# Mutations in a minibinder against a YCII-related domain-containing protein

The target was a bacterial YCII-related domain-containing protein.

Target sequence: MRFMMMVIPKGYETATADAAPSAEAVARMMEYNKSLQKAGVLLGLDGLFPPSTGARISYTDDKATVTDGPFAEAKETIGGYWIIQVRSREEAIEWARRAPMSNNEIIEVRQIQGMGDFPADVQKAAEGFEELRKA

Starting binder sequence: SELEEIRKEVEEIEKKLEEIAKEMEGAEPEEYERFREELENLRRELHELNEIVEEIPESKEVDELIEFIRQLIGFIFEQLEKLQ

This is the structural model for those sequences.
């Protein structure tokens, strides 16, 4: 089973592109990331710039509309993620509990869908998806 | 059986890792990118094999193979650290 663990930093919805964590916070995070690697469960990770650098595309009346960030009324924005391969939801939650987060930060844990989670006609239509995912 | 076939593939990957680790002991930095690419490819293969093994009905043998795959992935990480 694959899970995405998403970091929701405090106040990231209003952060500027030059926001940076402390060297100490980065060092603790690197120790955690190495522990995931040594355990053989880490598939990938990355950090994201704040919403102020992003855009939303919304689809209405057969048209796509672009809205630049930051987004009004937006709360709880993702600042980064891990993708892990584990045996169960409980194992994924245990890894998330060990993450070196500060107070008022959140990790959201969500299972990544596999092809077997879809009906057979959808699976047939998606032939070749696993090759794309491996790239 | 499917499990036995996967086990043989994992054992072949283990042998390749041992060979790469030996090659790295005398290697010049010009070869580091080649080793990194080889190690990353094997890590991806191990994750793919582990995904397949997870679909096999749970047993002691399945649990042991998953743990073996995880140990090999951890070993790849140790080798990648030597290339920094």
């Amino acid at each position: 089973m694959r899970f995405m663990m998403m970091v929701i930093p405090k106040g990231y919805e209003t952060a500027t592109a030059d926001a940076a964590p402390s060297a100490e916070a980065v060092a603790r995070m690197m120790e955690y990331n190495k522990s995931l690697q040594k355990a053989g469960v880490l598939l990938g990770l990355d950090g994201l710039f704040p919403p102020s650098t992003g855009a939303r595309i919304s689809y209405t009346d057969d048209k796509a509309t672009v809205t630049d960030g930051p987004f009004a009324e937006a709360k709880e924005t993702i600042g980064g993620y891990w993708i892990i391969q584990v045996r169960s939801r409980e194992e994924a939650i245990e890894w998330a509990r060990r993450a070196p987060m500060s107070n008022n930060e959140i990790i959201e844990v969500r299972q990544i869908q596999g092809m077997g989670d879809f009906p057979a006609d959808v699976q047939k239509a998606a032939e070749g998806f696993e090759e794309l995912r491996k790239a | 059986s499917e499990l036995e076939e996967i086990r043989k593939e994992v054992e072949e990957i283990e042998k390749k890792l041992e060979e790469i680790a030996k090659e790295m002991e005398g290697a010049e930095p010009e070869e580091y990118e080649r080793f990194r690419e080889e190690l990353e490819n094997l890590r991806r293969e191990l994750h793919e094999l582990n995904e397949i093994v997870e679909e096999i009905p749970e047993s002691k043998e399945v649990d042991e193979l998953i743990e073996f795959i995880r140990q090999l992935i951890g070993f790849i990480f140790e080798q990648l650290e030597k290339l920094q």

All structures and binding effects described here were computed; none were measured.

## R43Y

Binder R43, in helix 2, only grazed target L42. Next to the starting design, the R43Y mutant was predicted to bind far worse. No reliable binding pose emerged, and the small original contact did not explain so large a loss. A rigid aromatic ring may have fitted poorly where a flexible, charged side chain had been tolerated.

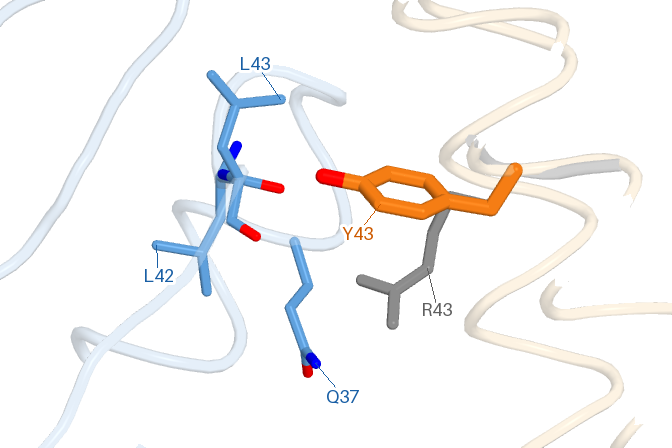
R43Y overlaid on the earlier design's pose, with the old side chain in gray, the new one in orange and target Q37, L42 and L43 in blue. Each close-up shows one of several predicted models, with close polar atoms joined by dashes; the description keeps to bonds found in a majority of the models.

## E51D

Binder E51, in helix 2, formed a salt bridge with target R133 but lay near the like-charged target E130. The E51D mutant gave about the same predicted affinity as the starting design and was not retained. The shorter aspartate instead formed a salt bridge with target R2 and a hydrogen bond with target Q85. Exchanging one arginine partner for another probably left the balance unchanged.

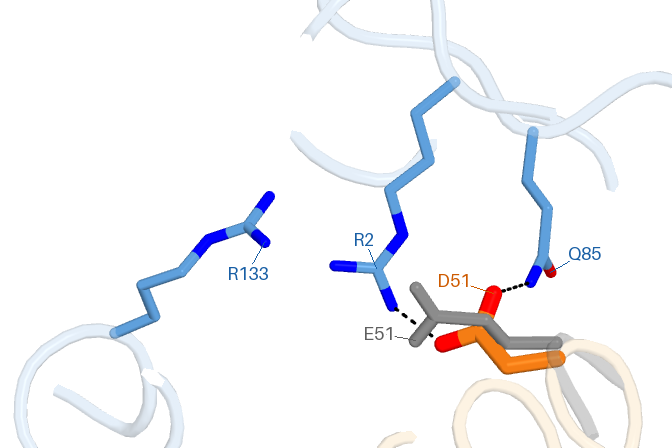
E51D with target R2, Q85 and R133.

## R70F

Binder R70, in helix 3, lay against target G40 and V41 and formed a salt bridge with target E91. R70F, compared with the starting design, was predicted to reduce affinity greatly. The mutant could not be placed on the target with confidence. Arginine can pack through its aliphatic stem while pairing through its charged tip, and phenylalanine probably could not fill that double role.

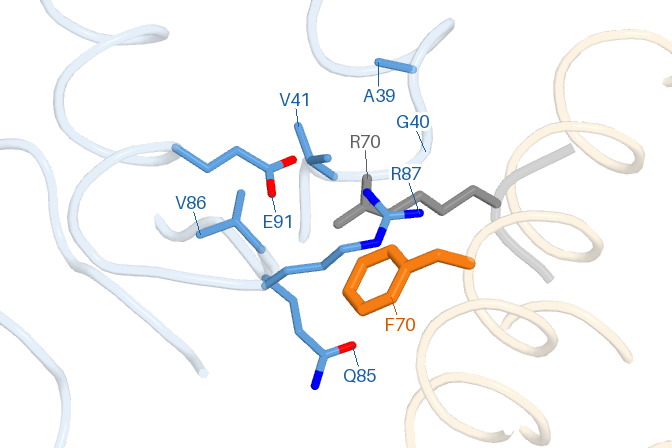
R70F with target A39, G40, V41, Q85, V86, R87 and E91.

## F77Y

Binder F77, in helix 3, rested against target Q37. When F77Y was introduced, predicted affinity rose, and this mutant became the best design so far. Tyrosine kept the contact with Q37 and added a hydrogen bond to the backbone of target L42. The gain probably came from the hydroxyl, which reached a polar partner without sacrificing the packing of the ring.

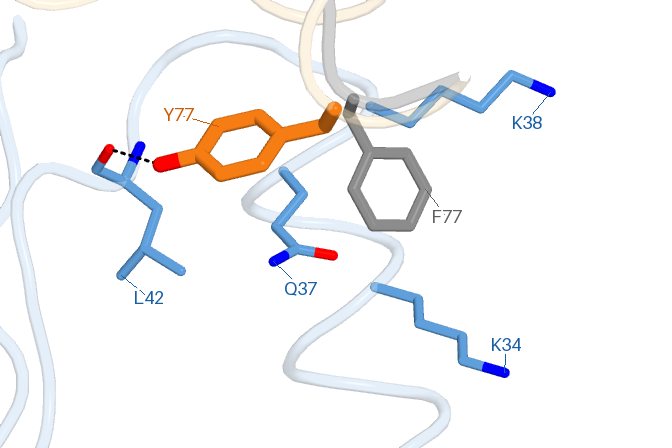
F77Y with target K34, Q37, K38 and L42.

## E81K

Binder E81, near the end of helix 3, formed a salt bridge with target K34. Next to the best design so far, the E81K mutant bound worse in the prediction and was set aside. The lysine made only marginal contact with target Q37. Charge reversal removed the ion pair and probably made the approach to K34 unfavorable.

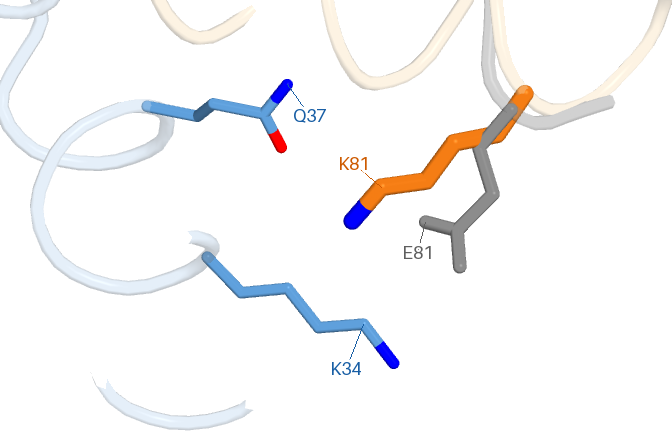
E81K with target K34 and Q37.

## E58K

Binder E58, in the loop between helices 2 and 3, formed a salt bridge with target R87. The E58K mutant showed a loss of predicted affinity relative to the best design so far and was dropped. The new lysine remained close to R87, so an attractive pair had become a pair of like charges, the likely cause of the loss.

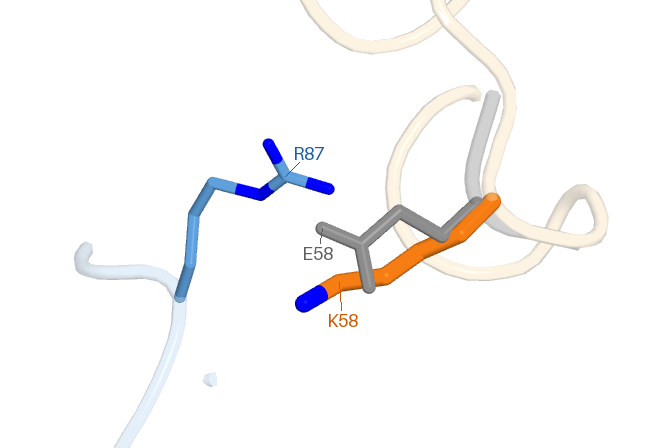
E58K with target R87.

## E48Q

Binder E48, in helix 2, both packed and formed a salt bridge with target K134. E48Q, compared with the best design so far, was predicted to preserve affinity and was not carried forward. The neutral glutamine hardly reached K134. The salt bridge therefore seemed to contribute little, as is common for surface ion pairs that compete with water.

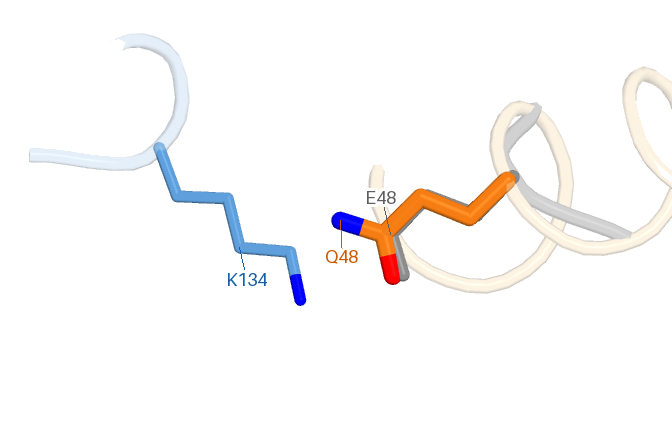
E48Q with target K134.

## N50L

Binder N50, in helix 2, lay against target Q85 and hydrogen-bonded to it. With N50L in place, predicted affinity fell below that of the best design so far, and asparagine was kept. Leucine still contacted Q85 but could not form the hydrogen bond, while binder E51 gained a salt bridge with target R2. A branched, nonpolar side chain was probably a poorer neighbor for the glutamine than a small amide.

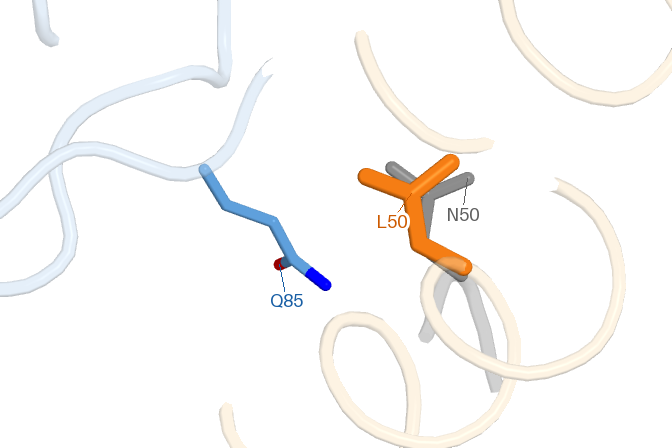
N50L with target Q85.

## H47Q

Binder H47, in helix 2, packed against target L43 and hydrogen-bonded to target Q85 through both its backbone and its side chain. Next to the best design so far, the H47Q mutant was predicted to bind worse and was discarded. Glutamine retained the L43 contact and the backbone interaction but lost the side-chain hydrogen bond. Target K134 also switched its salt bridge from binder E48 to binder E51, which lay near target E130. The rigid imidazole may have presented its polar atoms to Q85 better than a flexible amide could.

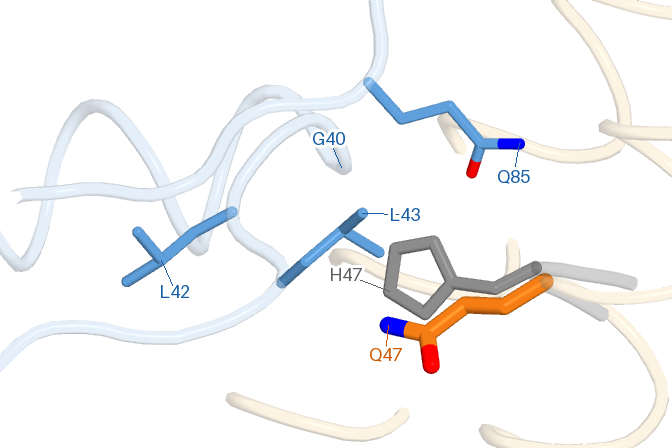
H47Q with target G40, L42, L43 and Q85.

## I73T

Binder I73, in helix 3, sat against target G40. The I73T mutant lost predicted affinity relative to the best design so far and was not retained. Threonine still touched G40, and binder E51 gained a salt bridge with target R2. Glycine leaves the target backbone exposed, and the larger, fully nonpolar isoleucine probably covered it more effectively.

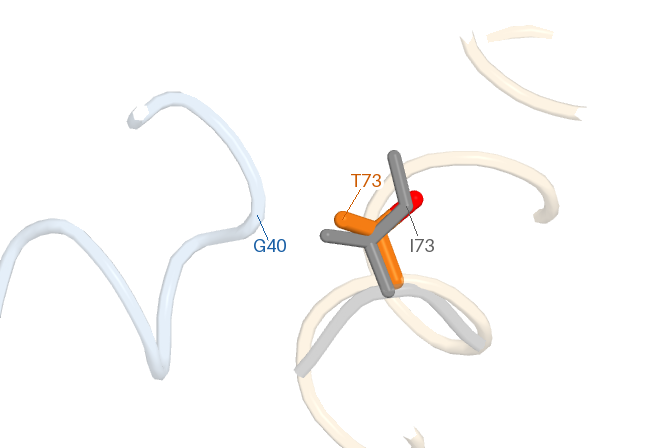
I73T with target G40.

## E51Y

In the best design so far, binder E51 formed a salt bridge with target R133. E51Y, compared with that design, was predicted to reduce affinity and was dropped. Tyrosine packed against target R2 without forming an ion pair, and the salt bridge between binder E48 and target K134 also disappeared. Since aspartate had been tolerated here, the position appeared to favor a negative charge near the target arginines over an aromatic contact.

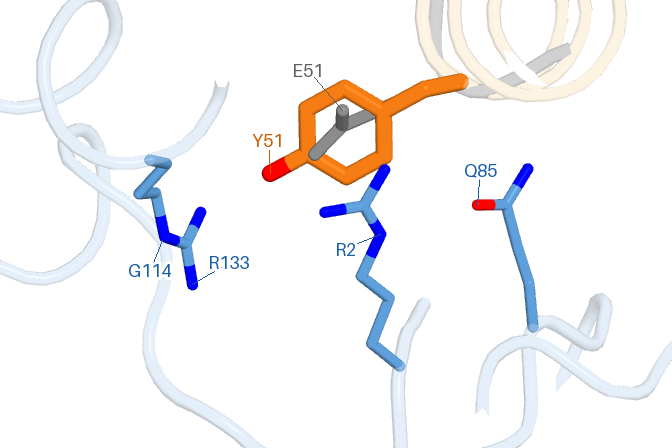
E51Y with target R2, Q85, G114 and R133.

## I56M

Binder I56, in the loop after helix 2, had no persistent contact with the target. When I56M was introduced, predicted affinity held at about the level of the best design so far, and the mutation was not kept. Methionine made no lasting contact either, consistent with a conservative hydrophobic exchange outside the interface.

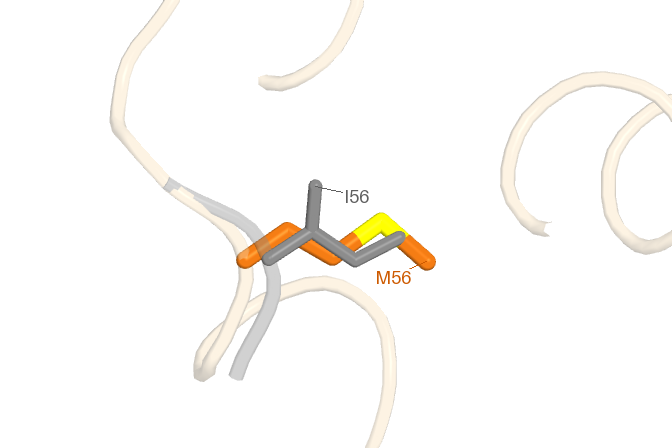
I56M, with no target residue close enough to be drawn.

## G74A

Binder G74, in helix 3, only brushed target Q37, K38 and G40. Next to the best design so far, the G74A mutant was predicted to bind better, and it took that design's place. Alanine packed against target K38. Elsewhere, binder Y77 gained packing with target L42, and binder R43 gained a hydrogen bond to the backbone of target L43. The methyl group probably filled a small gap, and the greater helix propensity of alanine may also have steadied helix 3.

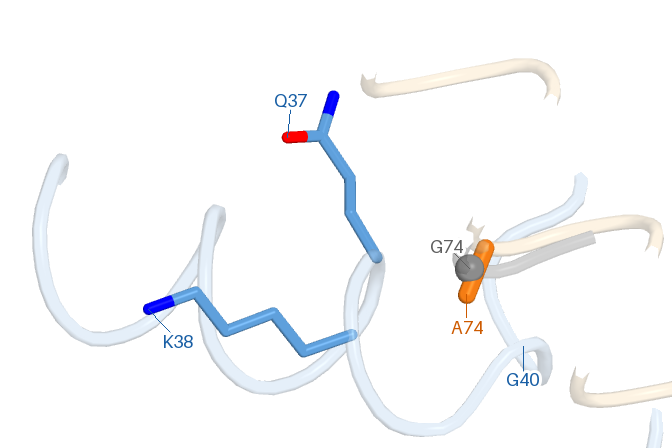
G74A with target Q37, K38 and G40.

## E54D

Binder E54, in helix 2, hydrogen-bonded to the backbone of target M1 and lay against target R87. The E54D mutant gave a gain in predicted affinity and became the best design so far, now carrying F77Y, G74A and E54D. Aspartate kept the bond to M1 and formed a salt bridge with R87. Binder E51 gained packing with target R2, whereas binder N50 lost its hydrogen bond to target Q85. The shorter side chain probably positioned the carboxylate to engage M1 and R87 together.

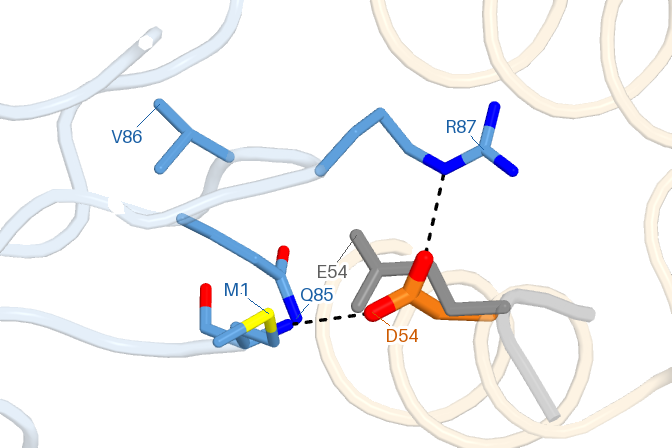
E54D with target M1, Q85, V86 and R87.

## I66V

Binder I66, in helix 3, packed against target R87. I66V, compared with the best design so far, was predicted to reduce affinity sharply and was discarded. Valine still contacted R87. Binder E51 lost its packing with target R2 and instead paired with target R133, near target E130, while binder E48 gained packing with target K134. The shorter valine may have supported R87 less snugly, but the contacts did not account for the size of the loss.

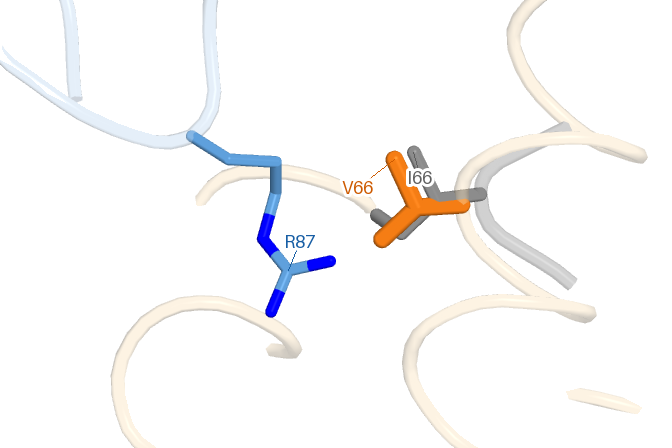
I66V with target R87.

## N50L in the F77Y, G74A and E54D background

In this background, binder N50 still lay against target Q85 but no longer hydrogen-bonded to it. When N50L was introduced, predicted affinity fell far below that of the best design so far, and asparagine was again kept. Leucine retained the Q85 contact. Binder E48 gained packing with target K134, and binder E51 paired with target R133 near target E130. Because the predicted loss was large even with no hydrogen bond to give up, the bulk or nonpolar character of leucine was a likelier common cause in both backgrounds.

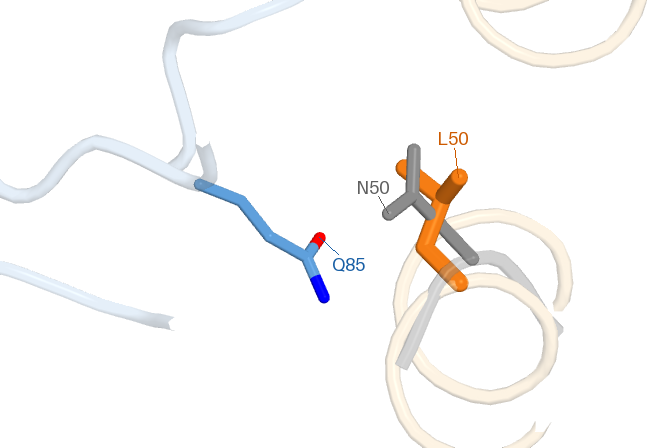
N50L in the triple-mutant background, with target Q85.

## Final design

The best design overall carried F77Y, G74A and E54D. It was predicted to bind far better than the starting design, and its interface was modelled with confidence.

Final binder sequence: SELEEIRKEVEEIEKKLEEIAKEMEGAEPEEYERFREELENLRRELHELNEIVDEIPESKEVDELIEFIRQLIAFIYEQLEKLQ

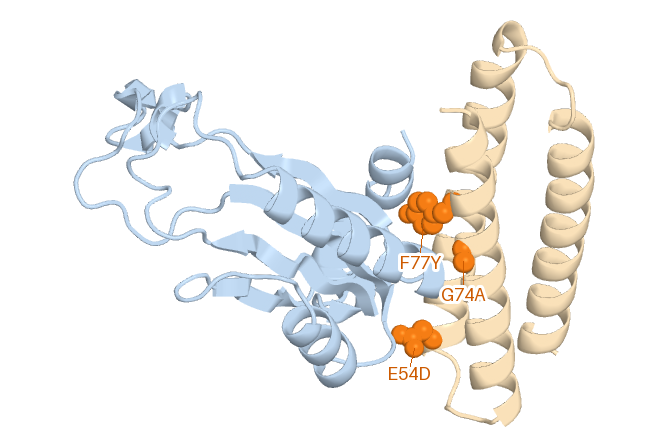
The final complex, with the target in pale blue, the binder in pale orange and the side chains that differ from the start as orange spheres.

## What the predictions favored against this target

Along binder helix 3, the predictions favored close packing on the target segment from Q37 to L42. This called for tyrosine at binder position 77 to reach the L42 backbone, alanine at 74 against K38, and isoleucine at 73 over G40. Arginine at binder position 70 covered target G40 and V41 while pairing with target E91.

Around target R87, they favored acidic residues together with full-sized hydrophobic support. Binder D54 and D63 formed salt bridges with it, D54 also held the backbone of target M1, and binder I66 packed alongside the arginine. Glutamate was preferred to lysine at nearby binder position 58, although its salt bridge was not among the final contacts.

Along helix 2, the predictions favored polar side chains: arginine at binder position 43 by the backbone of target L43, histidine at 47 against target L42, L43 and Q85, asparagine at 50 beside Q85, and either acid at 51 near target R2. Binder positions 48 and 56 tolerated the conservative changes tried.

The changes to avoid were lysines facing target K34 or R87, the aromatic replacements tried at binder positions 43, 51 and 70, glutamine at 47, leucine at 50, and smaller side chains at 66 and 73. Each predicted gain came from a modest adjustment at an existing contact: an added hydroxyl, an added methyl group or a shortened acid.